# Mutating a nanobody against a DUF6265 domain-containing protein

The target is a DUF6265 domain-containing protein from Asticcacaulis.

Target sequence: MKYLIVAGLLLSGSAQAQTVVDLSWLTGCWVQDKGARNITEHWTPADGGQLFGIGRTFSADKVLNYEFMVLGQRDGVLTFTAYPSGQAGASFPLKTYKDGEAVFENAAHDFPQRVIYKRGEGGTMSAAIEGTIKGQAKRIDFSYVTCPK

Starting nanobody, numbered sequentially: EVQLQASGGGFVQPGGSLRLSCAASGYTSDIPAIGWFRQAPGKEREFVSAIMLVFDGITYYADSVKGRFTISRDNSKNTVYLQMNSLRAEDTATYYCAPKFGYSSVTSVGAYDYWGQGTQVTVSS

The predicted pose of the binder on its target:
């Protein structure tokens, strides 16, 4: 017992980092089930250690806005990077992953500071953006189902 | 089609006031934000003010217009107003309004699309 094995405490030091494989359930086509906006997200398989996504916002049959998205390792941390049309990209390193919910955070970003994806049941997925605006917490939720065949 | 029409510009003396209007048509969905931008001859288009329509009308102002300009919305109409008080010569520009269909970068020119024609504001003695 000369070496106090912090093996129980060092189990925290042996925890594995999250990878895109933990988010492979995002792969596929998603359409917003309800809400004020017509939004889709398409995500590629995790081949090559990255997931690529395209988000599109519609009014009737016209695309009003699009966003290119990447999930991959950046500086050893699983990171969500978004490239909205007409804007510079922003990166959100993974903050937490628990019970099928991934929280990506960039505290220095204007709104949002957090991008959230949560695995649902029965071909569903929820997403959210959230953060603080002028000292007040704000959140927008998105509910997705798989796209019709 | 998405359309935003800016109006209410004109000629005014320094210290005067104008109210600009941004009327929207062709929208069938909620618009998260509407922004005002301006462009003087030979300069880049720059942010003036924005109002978020999804967070109880949270407003943004460029530092150069804070305390002088007020952005507001008529909830009964698809119209956003920019009340411009204490006008200065450096406020002379063409003023544009545009919709934003995302929730980030409300102060960035590149975050806005569907620019309509602008309205001229000229401040001169």

All structures and binding outcomes here are computed predictions, not assay results.

## Ile55, Tyr101, Glu102 and Leu114

In this binder, isoleucine in place of Phe55, tyrosine in place of Phe101, glutamate in place of Gly102 and leucine in place of Tyr114 greatly reduce predicted binding. In the starting design, our first template, Phe55 of CDR2 rests against the target's Phe111, Ile133, Lys138 and Ile140, while Phe101 and Tyr114 of CDR3 meet the target's Leu64. The mutant has no reliable pose, so contacts cannot apportion blame. The template stays.

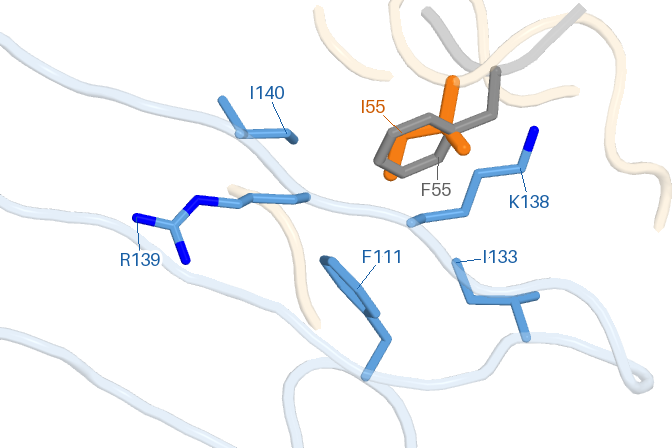
Isoleucine in place of Phe55 near target Phe111, Ile133 and Ile140, with the old side chain gray, the new orange and the target blue. Dashes in these pictures mark polar contacts in a single prediction; the text counts only contacts that most of the models share.

## Leu101, Asp102, Pro111 and Glu113

The model says that leucine in place of Phe101, aspartate in place of Gly102, proline in place of Ala111 and glutamate in place of Asp113 weaken the interface. These CDR3 mutations preserve their positions' contacts, and Asp102 adds a hydrogen bond to the target's Gln87, so the contacts leave the decline unexplained. None is kept.

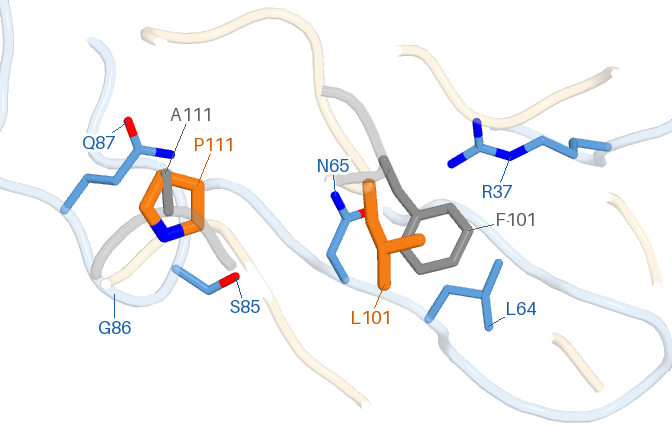
Leucine in place of Phe101 and proline in place of Ala111, with target Arg37, Leu64 and Gln87.

## Asp55, Asn103 and His110

Modeled here are aspartate in place of Phe55, asparagine in place of Tyr103 and histidine in place of Gly110, which appear to impair binding severely. No dependable pose emerges. The template's Tyr103, in CDR3, lies against the target's Phe111, Ile129, Ile140 and Phe142, so two rings on one greasy patch have become small polar groups, a plausible cause. The template stands.

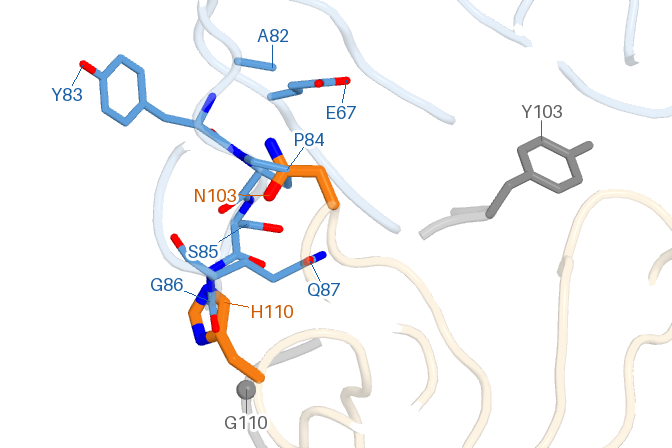
Asparagine in place of Tyr103 and histidine in place of Gly110, overlaid on the template's pose near target Pro84, Ser85 and Gln87.

## Asn29, Gly105 and Phe114

Asparagine in place of Ser29, glycine in place of Ser105 and phenylalanine in place of Tyr114 boost predicted binding. Position 29, in CDR1, makes no lasting contact. Gly105 gives up a hydrogen bond to the target's Gln87, and Phe114 loses one to the target's Val63 backbone while staying against Leu64.

Elsewhere, the binder's Tyr60 reaches target Lys134, and Phe101 moves its backbone hydrogen bond from target Arg37 to Asn65. With CDR1 also losing contacts to that arginine, the gain has no obvious source. This design becomes the template.

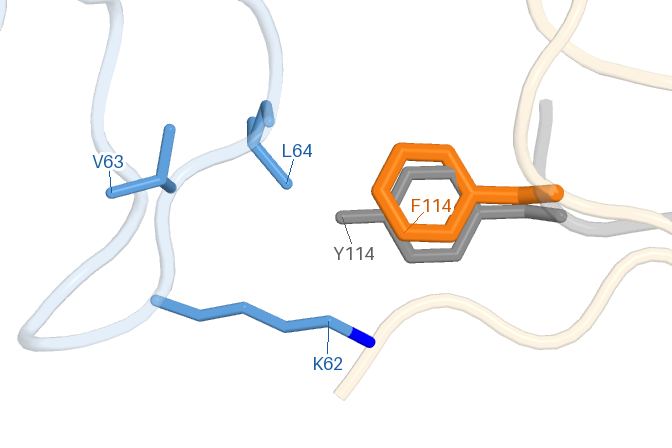
Phenylalanine in place of Tyr114, beside target Lys62, Val63 and Leu64.

## His113

According to the model, histidine in place of Asp113 strengthens the interface. The aspartate only grazes the target's Leu64 and Ser85. Histidine lies against that serine and hydrogen-bonds to both its side chain and backbone, while the binder's Asp30 and Phe101 settle against target Arg37. A ring bearing polar nitrogens probably suits this loop because it can pack and bond at once. His113 joins the template.

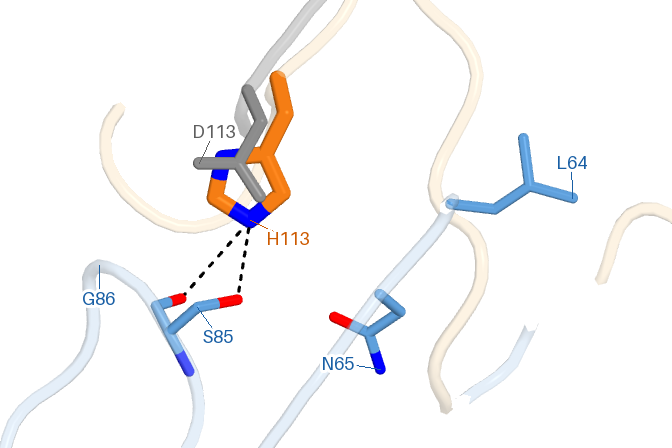
Histidine in place of Asp113, with target Leu64, Ser85 and Gly86.

## Glu55

This design models glutamate in place of Phe55, and it appears to impair binding severely. Glutamate holds none of the ring's contacts, even with the target's positively charged Lys138. The pose shifts, and the binder's Thr59 and Phe101 lose backbone hydrogen bonds, although its Glu1 gains a salt bridge to target Lys62. A carboxylate seems poorly matched to this largely hydrophobic site. Phe55 stays.

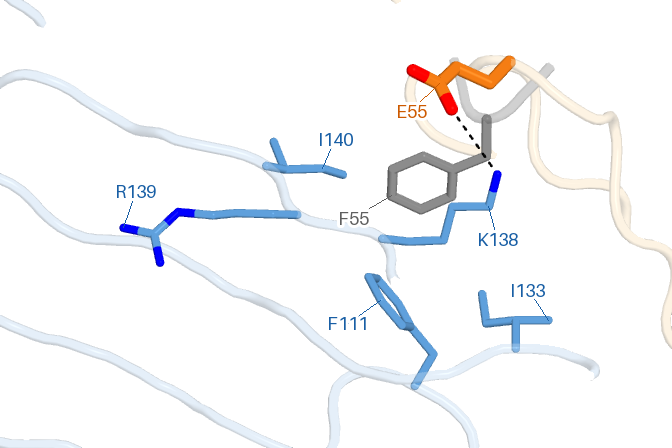
Glutamate in place of Phe55, with target Phe111, Ile133, Lys138 and Ile140.

## Glu30, Gln101, Ser103 and Asp110

In this binder, glutamate in place of Asp30, glutamine in place of Phe101, serine in place of Tyr103 and aspartate in place of Gly110 sharply reduce predicted binding. The template's Asp30 forms a salt bridge with target Arg37, and both CDR3 rings cover nonpolar target side chains. Losing the rings may matter most, but without a trustworthy pose this is conjecture. The template is unchanged.

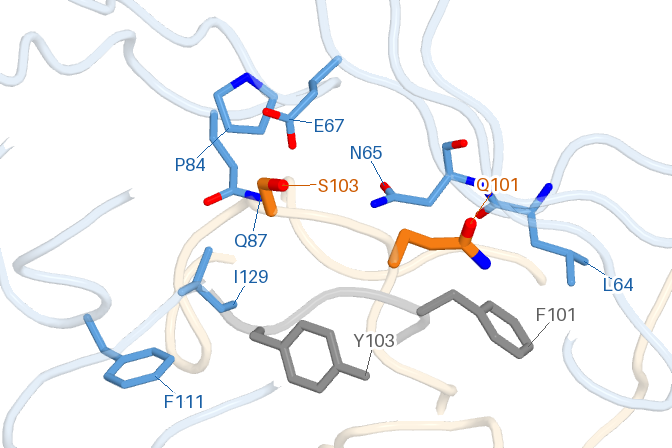
Serine in place of Tyr103 and glutamine in place of Phe101, overlaid on the template's pose near target Leu64, Phe111 and Ile129.

## Glu27, Ser29, Tyr101 and Asp102

The model says that glutamate in place of Tyr27, serine in place of Asn29, tyrosine in place of Phe101 and aspartate in place of Gly102 strengthen the interface. Neither CDR1 position touches the target steadily. Tyr101 stays on the target's Leu64 but releases Arg37 and Asn65. Where glycine only brushed target Asn65, Asp102 packs against it and hydrogen-bonds to it and to Gln87, whose amides suit a carboxylate. The framework's Glu1 also pairs with target Lys62.

Tyr101 and Asp102 each appeared in an earlier, poorer design, so credit belongs to the combination. All four mutations enter the template.

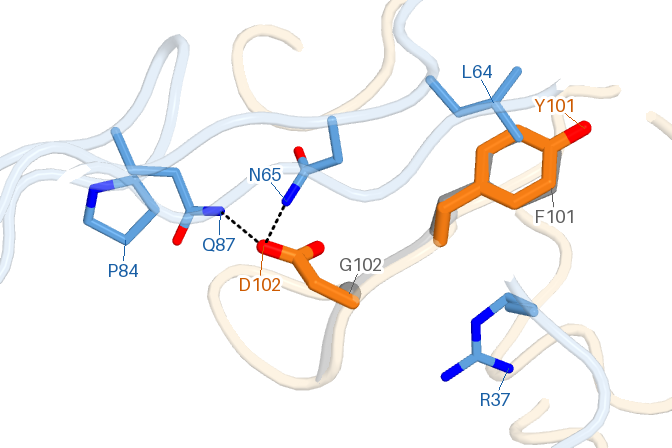
Tyrosine in place of Phe101 and aspartate in place of Gly102, with target Leu64, Asn65 and Gln87.

## Asn55

Modeled next is asparagine in place of Phe55, which appears to impair binding greatly. Asparagine finds no stable partner. The binder's Met52 reaches target Ile133, but Asp56 loses its salt bridge to target Lys138 and Ile58 leaves target Lys134. Since asparagine is neutral, glutamate's charge was probably not the whole problem: the missing ring explains both results. Phe55 is retained.

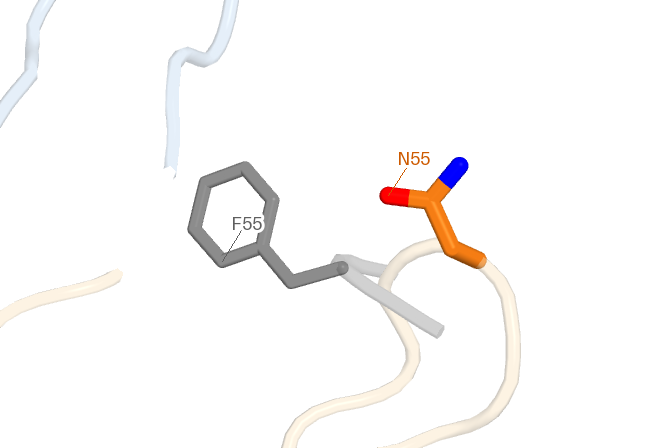
Asparagine in place of Phe55, with the old binder overlaid on the new pose and no target residue near enough to draw.

## Ser30, Ala56 and Asp110

Serine in place of Asp30, alanine in place of Asp56 and aspartate in place of Gly110 greatly reduce predicted binding. Ser30 keeps the backbone hydrogen bond to the target's Arg37 but leaves Ala36. Ala56 cannot form the salt bridge to target Lys138, and Ile58 slips off target Lys134. Asp110, like glycine, hardly meets the target. A loosened CDR2 may contribute, though no mutation is isolated. The template stays.

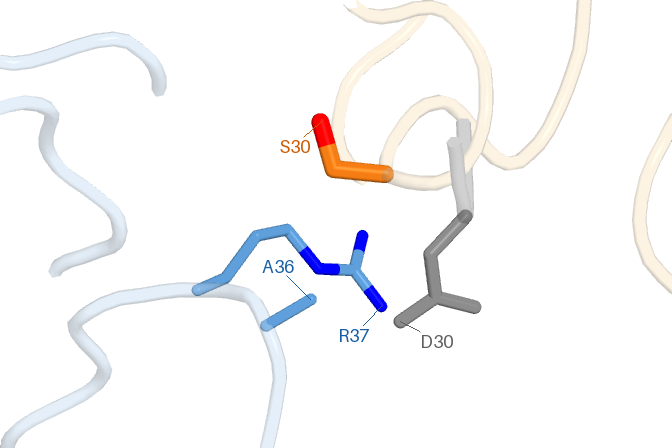
Serine in place of Asp30, beside target Ala36 and Arg37.

## Ile55, Gln101 and Thr104

By the model's account, isoleucine in place of Phe55, glutamine in place of Tyr101 and threonine in place of Ser104 weaken the interface considerably. Ile55 reaches the target's Lys138 and Ile140 but misses Phe111 and Ile133, suggesting that hydrophobicity without the ring's breadth is insufficient. Gln101 gains a hydrogen bond to target Arg37, but Thr104 loses the backbone bond to target Gln87, and Asp102 also releases that glutamine. Nothing is carried forward.

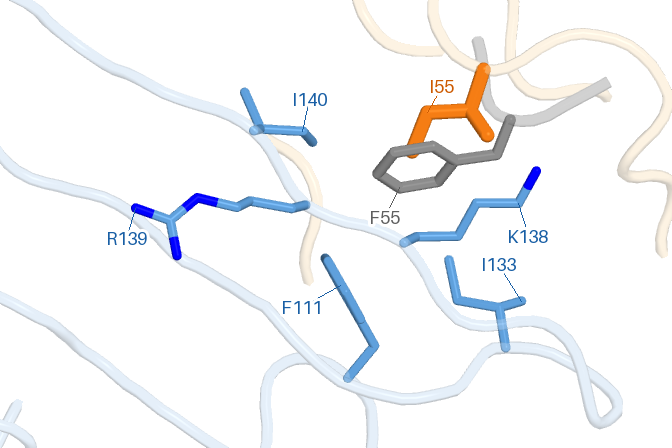
Isoleucine in place of Phe55, with target Phe111, Ile133, Lys138 and Ile140.

## Asn32, Phe103, Asp110 and Trp114

Modeled in this case are asparagine in place of Pro32, phenylalanine in place of Tyr103, aspartate in place of Gly110 and tryptophan in place of Phe114, which appear to impair binding. Phe103 preserves the hydrophobic packing but lacks the hydroxyl that bonds to target Arg37. Asn32 trades packing on that arginine for a hydrogen bond, and Trp114 bonds to the target's Leu64 backbone. These additions may not offset the lost hydroxyl and Asp30's departure from target Ala36 and Arg37. The template holds.

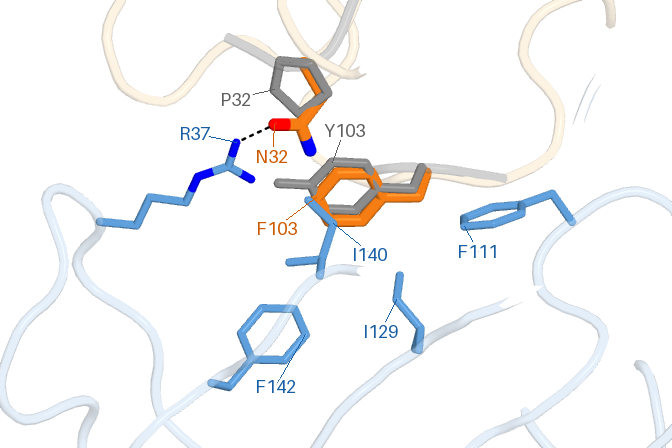
Phenylalanine in place of Tyr103 and asparagine in place of Pro32, with target Arg37, Phe111 and Ile140.

## Glu30, Ile55, Asn104 and Tyr114

In this binder, glutamate in place of Asp30, isoleucine in place of Phe55, asparagine in place of Ser104 and tyrosine in place of Phe114 sharply reduce predicted binding. Glu30 loses steady contact, and Ile55 again misses the target's Phe111 and Ile133. Asn104 touches target Pro84, but side-chain bonds from positions 102 and 104 to target Gln87 disappear. Tyr114's restored bond to the target's Val63 backbone apparently cannot compensate. The template remains.

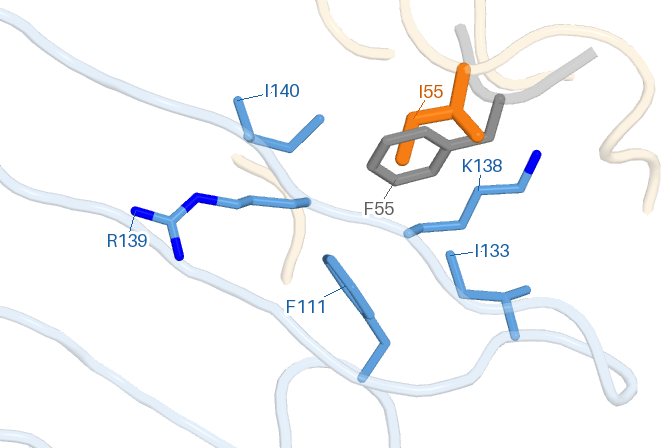
Isoleucine in place of Phe55, near target Phe111, Ile133 and Ile140.

## Ser30, Phe103, Ser105 and Tyr114

The model says that serine in place of Asp30, phenylalanine in place of Tyr103, serine in place of Gly105 and tyrosine in place of Phe114 greatly weaken the interface. Ser30 leaves target Ala36, and Phe103 packs against target Arg37 without bonding to it. Tyr114 regains the target's Val63 backbone, but positions 102, 104 and 105 each lose a hydrogen bond to target Gln87. Glycine's flexibility may help this loop fit around the glutamine. The mutations are dropped.

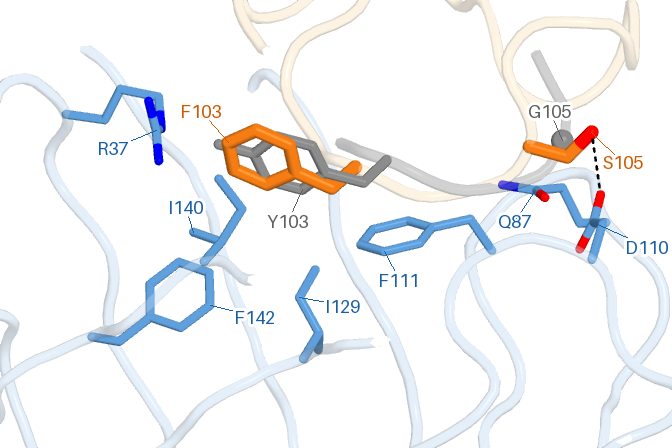
Phenylalanine in place of Tyr103 and serine in place of Gly105, with target Arg37, Gln87 and Phe111.

## Gly102, Ile103 and Val104

This design models glycine in place of Asp102, isoleucine in place of Tyr103 and valine in place of Ser104, which appear to impair binding severely. Ile103 still covers the hydrophobic patch, but none of the new side chains can hydrogen-bond. Their predecessors' side-chain bonds to the target's Asn65, Gln87 and Arg37 vanish, as does Gly105's backbone bond to target Gln87. Packing alone seems inadequate here, and the template stays.

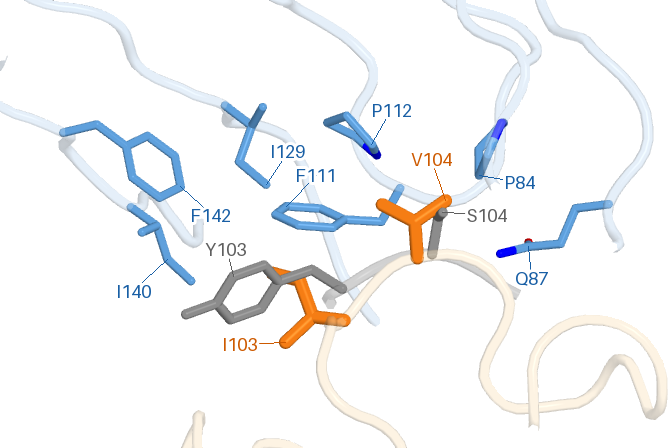
Isoleucine in place of Tyr103 and valine in place of Ser104, with target Gln87, Phe111 and Ile140.

## The resulting nanobody

The best design carries Glu27, Tyr101, Asp102, Gly105, His113 and Phe114, with position 29 back to serine. It is predicted to bind far better than the starting nanobody, and its modeled interface is confident.

Final sequence: EVQLQASGGGFVQPGGSLRLSCAASGETSDIPAIGWFRQAPGKEREFVSAIMLVFDGITYYADSVKGRFTISRDNSKNTVYLQMNSLRAEDTATYYCAPKYDYSGVTSVGAYHFWGQGTQVTVSS

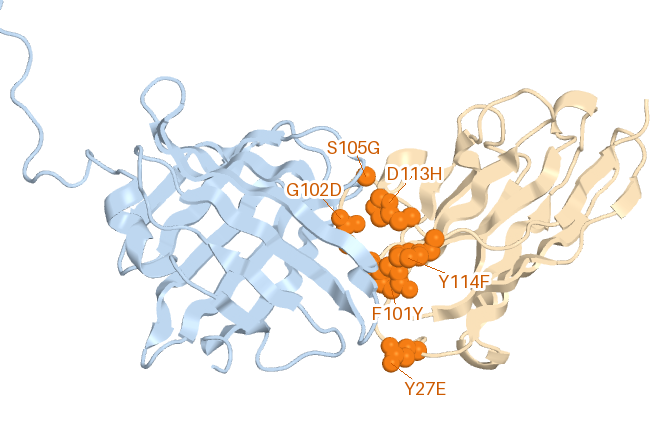
The final complex, with the target pale blue, the binder pale orange and side chains that differ from the start as orange spheres.

## What the target wants from a binder

The predictions favor two aromatic anchors on the target's hydrophobic patch around Phe111 and Ile140. Phe55 has the firmest support, since polar replacements are very costly even alone. Tyr103, changed only in combinations, seems useful for both its ring and its hydroxyl, which reaches target Arg37.

Around these anchors, the favored binder offers Asp102, Ser104 and Gly105 to target Gln87, and rings at 101 and 114 to target Leu64. Asp56 pairs with target Lys138, and Asp30 meets target Ala36 and Arg37. His113, against target Ser85, is the only mutation predicted to help by itself.

The predictions argue against shrinking either anchor, removing CDR3's polar side chains or giving up established contacts for a new hydrogen bond at the rim.